# Designing a nanobody against a bacterial plasmid stabilization protein

The target, a plasmid stabilization protein: MRVVYHPDAEAELTEAALYYDQRVPGLGDSFLRAFESALAEIEKQPQWWPIVEGDLRYRSLRRFPYAVYYRIVDDELRILVVKHHKRHPDYWRYRLRDER

The starting nanobody, numbered sequentially rather than by an antibody scheme: QVQLVESGGGLVQAGGSLRLSCAASRSTFIAYLMGWYRQAPGKQRELVADINIDGLTNYADSVKGRFTIARDNAKNTAYLQMNSLKPEDTAVYYCNANFIELLDPDLWGQGTQVTVSS

Structure prediction before any mutation:
Amino acid sequence: MRVVYHPDAEAELTEAALYYDQRVPGLGDSFLRAFESALAEIEKQPQWWPIVEGDLRYRSLRRFPYAVYYRIVDDELRILVVKHHKRHPDYWRYRLRDER
Amino acid sequence: QVQLVESGGGLVQAGGSLRLSCAASRSTFIAYLMGWYRQAPGKQRELVADINIDGLTNYADSVKGRFTIARDNAKNTAYLQMNSLKPEDTAVYYCNANFIELLDPDLWGQGTQVTVSS
């Protein structure tokens, strides 16, 4: 399945990895591996994880306080948000309009 | 200030059960990740089990099928049900709560002794 990122989700992923690596060398890599593991589990069972609304679903990372918000469109796995657990639940909603 | 209050350790015969509890007191924040590590004399501290805020769990291979971790988010409390205990489970068990992304450091309990007699 092809993985496609909303630009702001890709920025969030990058910013999170840099944040962790600056606190502890190597922790950014651990974060990215946890993110990749979550994507792999999503790809195995894309419709298993909880619905946020409509066709948008989310899956939390096990060890880092982030969740991947995604949808499946035309055999693409579209990553809409890489959200920190403590951020406002609706800050990403403008991204729904950025999709076709 | 957040404190981890542990309970439930003790002495038990092999094949027995214990239930550990860990509450994050004085916090209005629900811990994202809670779990237990253990350390036997002369050994390094090792992960036993953890559970995130959404209920995703992880277990050490040595305890899978025998230990069950759960949490009650309303009480900010995690529980470790330890069944079919073996002498090799003897260790000090430390509760851990993880708030890495925020300004909070990892929090550790004081530890509780679990002793499994043969």
């Amino acid at each position: 399945m092809r993985v496609v990122y909303h630009p702001d989700a890709e920025a969030e992923l990058t910013e999170a990895a840099l944040y962790y690596d600056q606190r502890v060398p190597g922790l950014g890599d651990s974060f990215l591996r946890a993110f990749e593991s979550a994507l792999a589990e999503i790809e195995k069972q894309p419709q298993w994880w909880p619905i946020v609304e409509g066709d948008l679903r989310y899956r939390s990372l096990r060890r880092f306080p982030y969740a991947v918000y995604y949808r499946i469109v035309d055999d693409e796995l579209r990553i809409l948000v890489v959200k920190h657990h403590k951020r406002h639940p609706d800050y990403w909603r403008y991204r729904l309009r950025d999709e076709r | 200030q957040v404190q981890l209050v542990e309970s439930g350790g003790g002495l038990v015969q092999a094949g027995g059960s214990l239930r550990l509890s860990c509450a994050a007191s004085r916090s209005t924040f629900i811990a994202y990740l809670m779990g237990w590590y253990r350390q036997a004399p002369g050994k390094q501290r090792e992960l036993v089990a953890d559970i995130n805020i959404d209920g995703l769990t992880n277990y050490a291979d040595s305890v899978k099928g025998r230990f069950t971790i759960a949490r009650d988010n309303a009480k900010n409390t995690a529980y470790l049900q330890m069944n079919s205990l073996k002498p090799e489970d003897t260790a000090v068990y430390y509760c851990n709560a993880n708030f890495i992304e925020l300004l909070d450091p990892d929090l550790w309990g004081q530890g509780t002794q679990v002793t499994v007699s043969s």

All structures and binding outcomes here are computed predictions, with no experimental measurements behind them.

## The loops facing target R62 and K86

Problem 1. Binder I100, in CDR3, has no steady target contact. Is I100->S likely to harm binding?

Solution. Yes, it is predicted to be harmful. S100 hydrogen-bonds to target H85 and K86, but binder N52 stops packing against target R62, and binder E101 leaves target H84. The new bonds apparently do not repay those losses. The starting design remains the incumbent, the best so far.

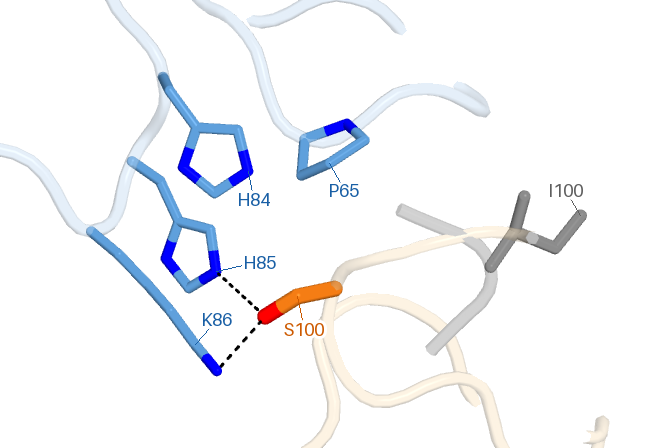
I100->S near target H84, H85 and K86, with the old side chain gray, the new one orange and target residues blue. Only one of the repeated predictions is pictured each time, with dashes for its possible hydrogen bonds; the description keeps to bonds found in a majority of the models.

Problem 2. Binder L56, in CDR2, rests against target R62. Does L56->G enhance binding?

Solution. No, predicted binding falls sharply, and no reliable pose emerges. Glycine removes the side chain and loosens the backbone, either of which could unsettle CDR2.

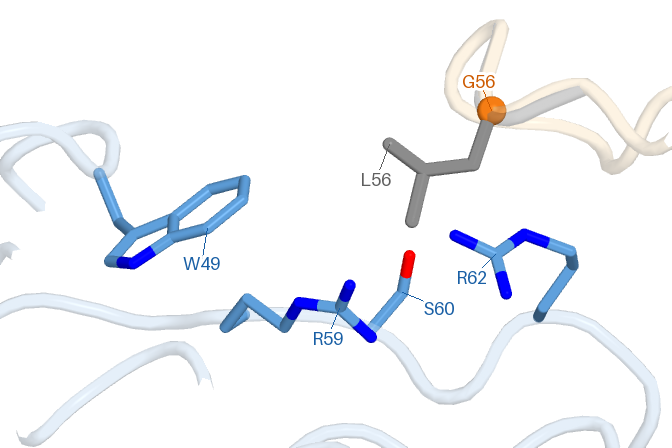
L56->G overlaid on the earlier pose, beside target W49, R59, S60 and R62.

Problem 3. Binder F29, in CDR1, only grazes target K86. Explain whether F29->L gains or loses affinity.

Solution. It loses much of its predicted affinity and cannot be placed with confidence. So faint a contact does not explain this; the ring may instead support the shape of CDR1.

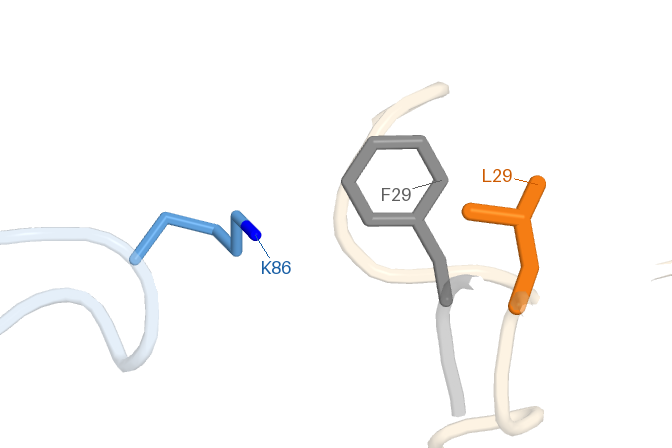
F29->L beside target K86.

Problem 4. Binder L102, in CDR3, makes no consistent target contact. Is L102->V likely to be harmful?

Solution. No, it is predicted to be beneficial, and the variant becomes the incumbent. Valine has no steady contact either, and binder N52 loses its packing against target R62, so the contacts leave the gain unexplained. A shorter, branched side chain may suit the loop's shape.

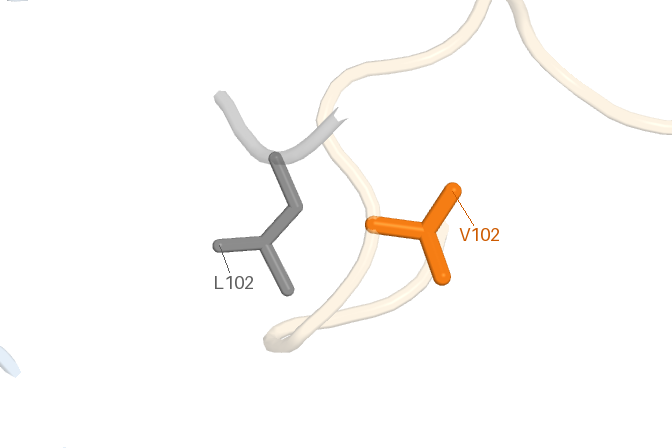
L102->V, with no target residue close enough to draw.

Problem 5. In the new incumbent, binder L56 lies against target W49, R59 and R62. Does L56->I enhance binding?

Solution. No, predicted binding is about the same, and leucine stays. Isoleucine keeps the same partners. Binder N52 and E101 gain packing against target R62 and Y20 respectively, while binder T57 loses its backbone hydrogen bond to R62. These changes may cancel out.

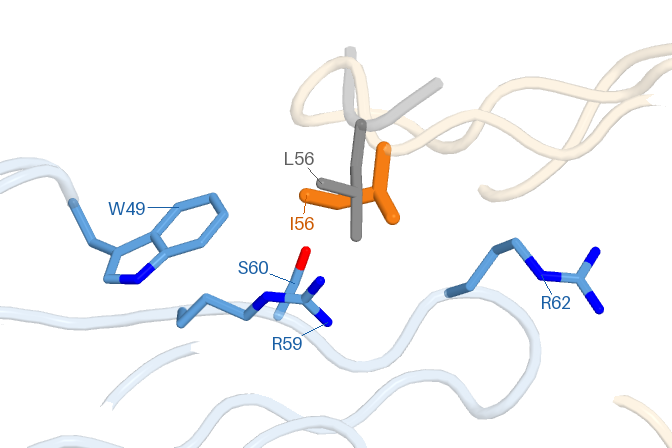
L56->I among target W49, R59, S60 and R62.

## CDR3 and the target surface near H84

Problem 6. Binder E101 forms a salt bridge with target K86. Does E101->D gain or lose affinity relative to the incumbent?

Solution. It gains predicted affinity and is carried forward with V102. D101 trades the salt bridge for hydrogen bonds to target Y20 and H84, and packs against Y20 and P65. Binder V102 now reaches target R63, and binder N52 regains R62, although some other CDR2 contacts lapse. The shorter side chain probably places its carboxylate better.

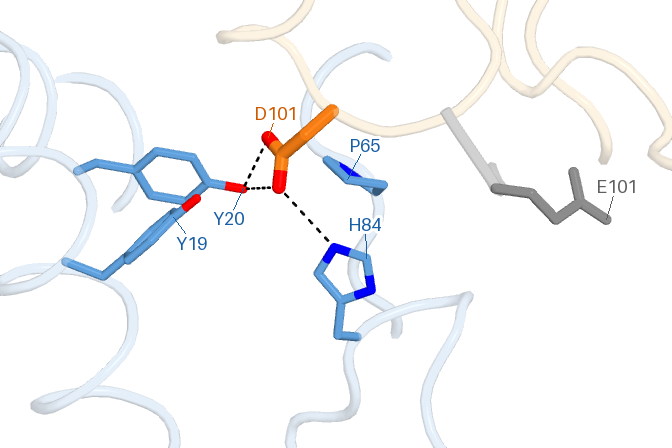
E101->D near target Y19, Y20, P65 and H84.

## CDR2 along the target strand

Problem 7. With D101 in place, binder L56 touches target W49 and R62. Is L56->I likely to harm binding in this round?

Solution. Yes, it is predicted to be harmful. Isoleucine keeps those partners and adds target R59, but despite some extra packing elsewhere, binder D101 loses its hydrogen bond to target H84. A small shift in the binder's position may explain why a previously neutral mutation now has a cost.

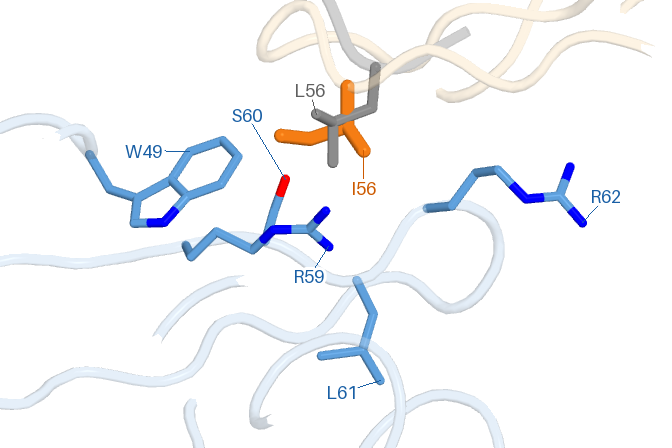
L56->I beside target W49 and R59 through R62.

Problem 8. Binder D54 hydrogen-bonds to target Y58 and S60 and leans on Y58. Does D54->L enhance binding?

Solution. No, it greatly reduces predicted binding, leaving no dependable pose. Leucine's side chain cannot accept hydrogen bonds from tyrosine or serine hydroxyls, so a polar anchor is probably lost.

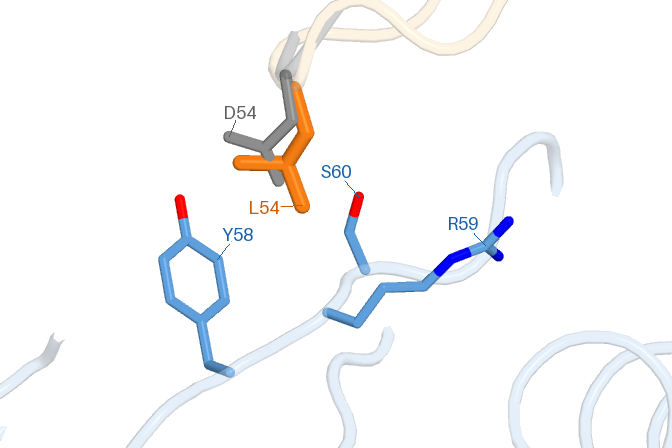
D54->L overlaid on the earlier pose, beside target Y58, R59 and S60.

Problem 9. D54->N puts an amide where the binder's carboxylate meets target Y58 and S60. Explain whether it gains or loses affinity.

Solution. It loses heavily in predicted affinity, and its pose is uncertain. Asparagine is similar in size and polar, but it is neutral and replaces an acceptor oxygen with a donor group. The site seems to need the carboxylate itself.

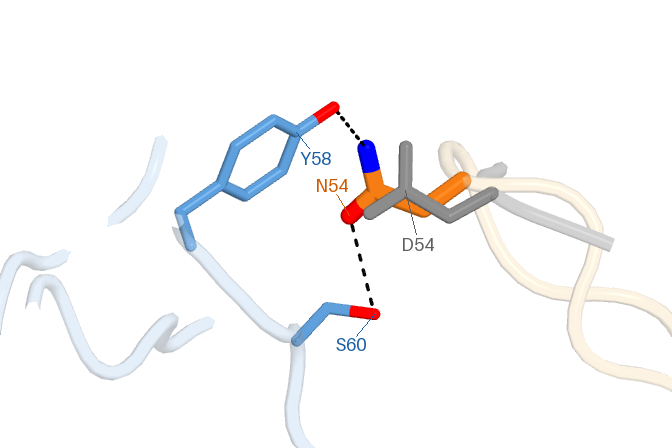
D54->N beside target Y58 and S60.

## The edge of CDR1

Problem 10. Binder T28 has no lasting contact with the target. Is T28->I likely to be harmful?

Solution. No, it is predicted to be neutral, and the incumbent keeps threonine. Isoleucine finds no steady partner either, which suggests that this position lies outside the interface.

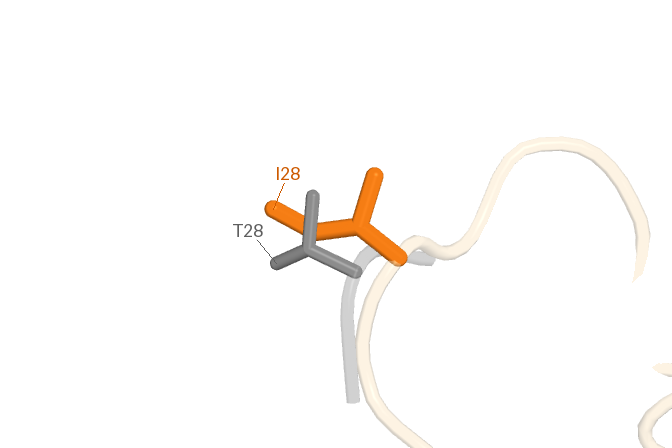
T28->I, with no target residue near enough to show.

## CDR3 against the target helix

Problem 11. Binder D101 hydrogen-bonds to target Y20 and H84 and sits against Y20 and P65. Does D101->N enhance binding?

Solution. No, predicted binding is far weaker. N101 gives up those contacts for a hydrogen bond to target Y19. Binder V102 loses target R63, although binder L103 gains target V24. Together with the glutamate comparison, this suggests that both charge and short reach matter.

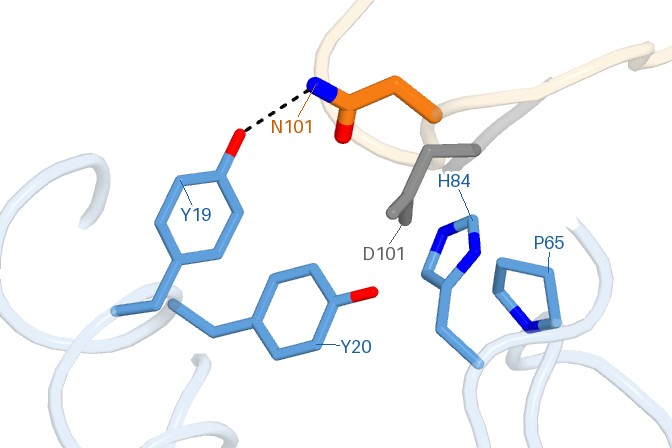
D101->N near target Y19, Y20, P65 and H84.

Problem 12. Binder L103 nestles among target Y19, Y20, R23 and L27. Does L103->D gain or lose affinity?

Solution. It loses a great deal of predicted affinity. D103 merely brushes Y19, and binder D101 loses target Y20 and P65. New contacts elsewhere, including a salt bridge from binder D50 to target R63, do not compensate. A short, charged side chain is probably a poor match for this largely hydrophobic patch, even with R23 nearby.

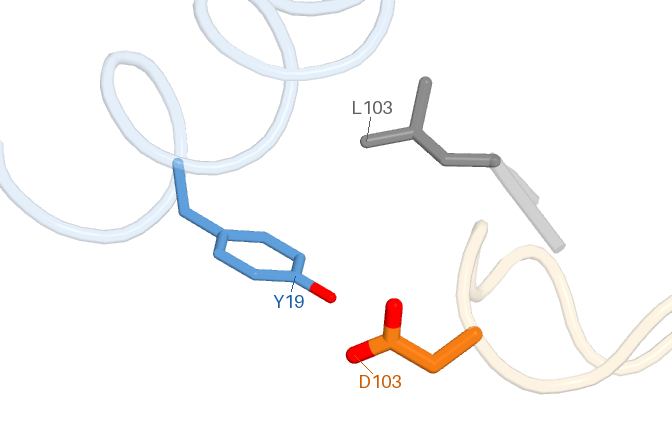
L103->D beside target Y19.

## CDR2 beside the target's arginines

Problem 13. Binder N58 packs against target R62. Is N58->D likely to harm binding?

Solution. Yes, weaker binding is predicted. D58 forms a salt bridge with target R63, but binder D50 also switches its bridge from R62 to R63, and binder V102 loses its R63 contact. The added charge appears to reshuffle useful pairings.

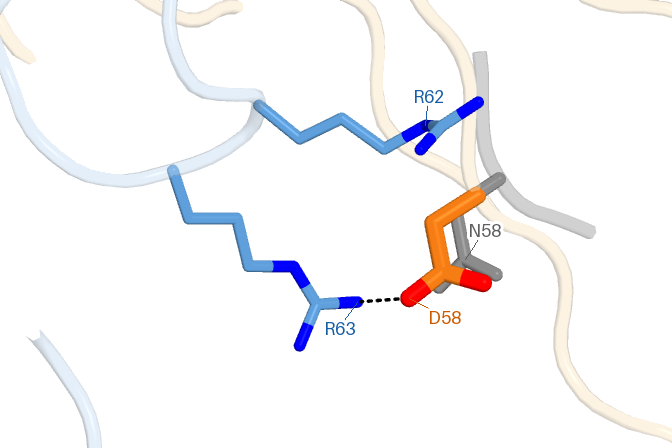
N58->D beside target R62 and R63.

Problem 14. The incumbent's L56 rests on target W49 and R62. Does L56->G enhance binding now that D101 and V102 are present?

Solution. No, predicted binding again drops steeply, with no trustworthy pose. The CDR3 mutations apparently cannot replace the nonpolar bulk at this position.

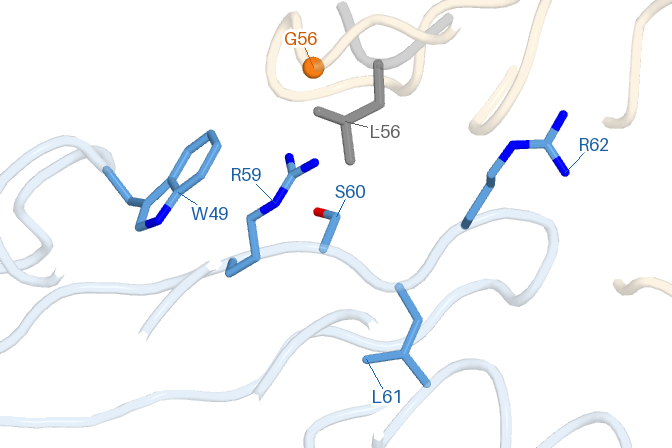
L56->G near target W49 and R59 through R62.

## The patch around target Y19 and L27

Problem 15. Binder L103 contacts target Y19, Y20, R23 and L27. Explain whether L103->K, with its long carbon chain, gains or loses affinity.

Solution. It suffers a large loss of predicted affinity. K103 only skims Y19, and binder D101 again loses target Y20 and P65. Since either charge gives a similar result, the likely cause is the loss of leucine's hydrophobic packing, which may also hold D101 in place.

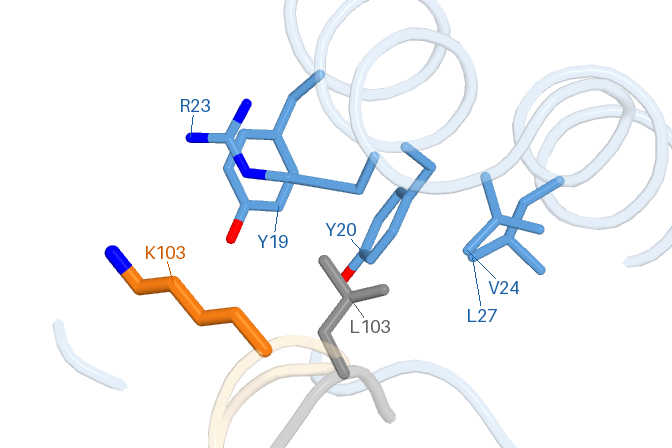
L103->K near target Y19, Y20, R23, V24 and L27.

## CDR1 and CDR2 from target Y58 to P65

Problem 16. Binder Y32, in CDR1, hydrogen-bonds to the backbone of target L61 and F64 and presses against target F64, P65 and H85. Is Y32->M likely to be harmful?

Solution. Yes, it is predicted to be very harmful, and no convincing pose is found. Methionine lacks both the hydroxyl and the flat ring. Both probably matter, though this round cannot separate them.

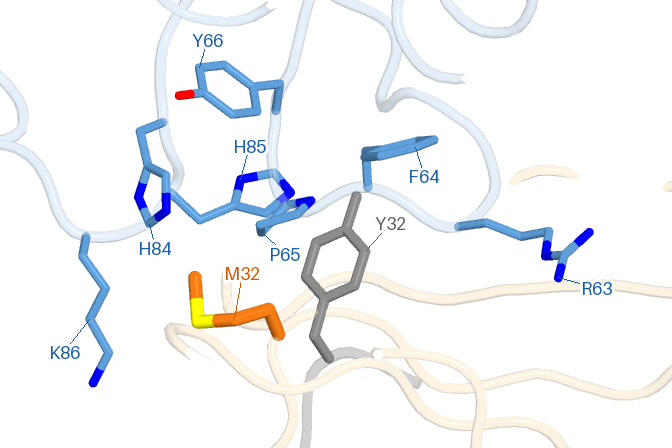
Y32->M among target residues including F64, P65 and H85.

Problem 17. Binder D54 is hydrogen-bonded to target Y58 and S60. Does D54->V, a compact nonpolar replacement, enhance binding?

Solution. No, predicted binding is much reduced, and the binder cannot be reliably positioned. Valine fares like leucine and asparagine, pointing again to the missing carboxylate.

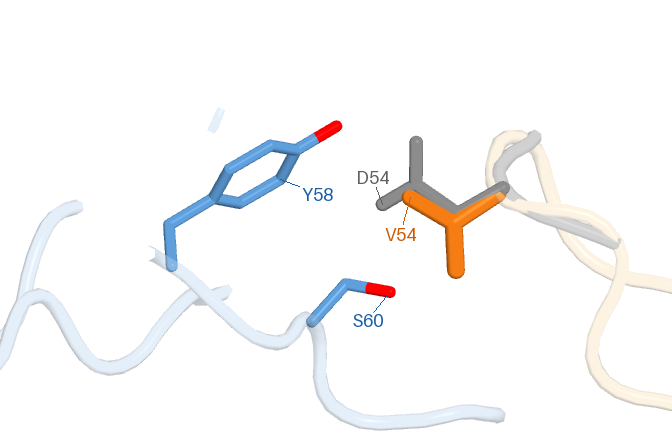
D54->V overlaid on the earlier pose, beside target Y58 and S60.

## The whole interface

The best design carries E101->D + L102->V: QVQLVESGGGLVQAGGSLRLSCAASRSTFIAYLMGWYRQAPGKQRELVADINIDGLTNYADSVKGRFTIARDNAKNTAYLQMNSLKPEDTAVYYCNANFIDVLDPDLWGQGTQVTVSS

It is predicted to bind far better than the starting design, with moderate confidence in the modelled interface.

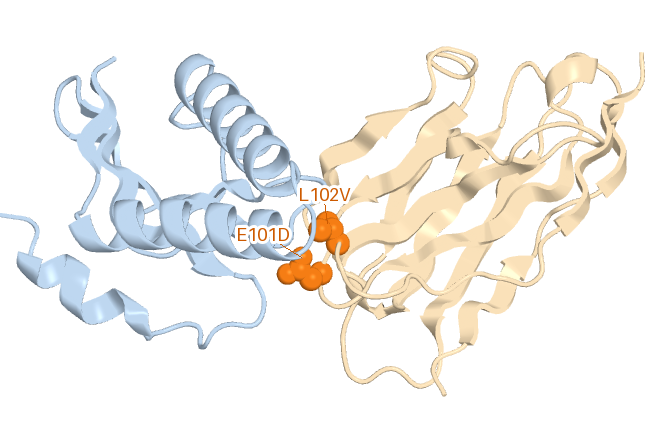
The final complex, with the target pale blue, the binder pale orange and E101->D + L102->V as orange spheres.

The predictions favor an interface shared by all three binder loops. In CDR1, they favor tyrosine at 32, whose hydroxyl and ring engage the target loop from L61 to P65. In CDR2, they favor aspartate at 54 against target Y58 and S60, and leucine at 56 against target W49 and R62. Binder D50 and N52 also engage R62, but neither is tested by mutation.

In CDR3, the preference is for a short acid at 101 to meet target Y20 and H84, and hydrophobic leucine at 103 against the target's helical patch. Valine is preferred to leucine at 102, where it finally packs against target Y20, R63 and F64.

The predictions argue against neutralizing binder D54 or D101, charging positions 58 or 103, putting glycine at 56 or serine at 100, and removing the rings at 29 or 32. They favor keeping these existing interactions intact over adding a hydrogen bond or salt bridge that displaces them.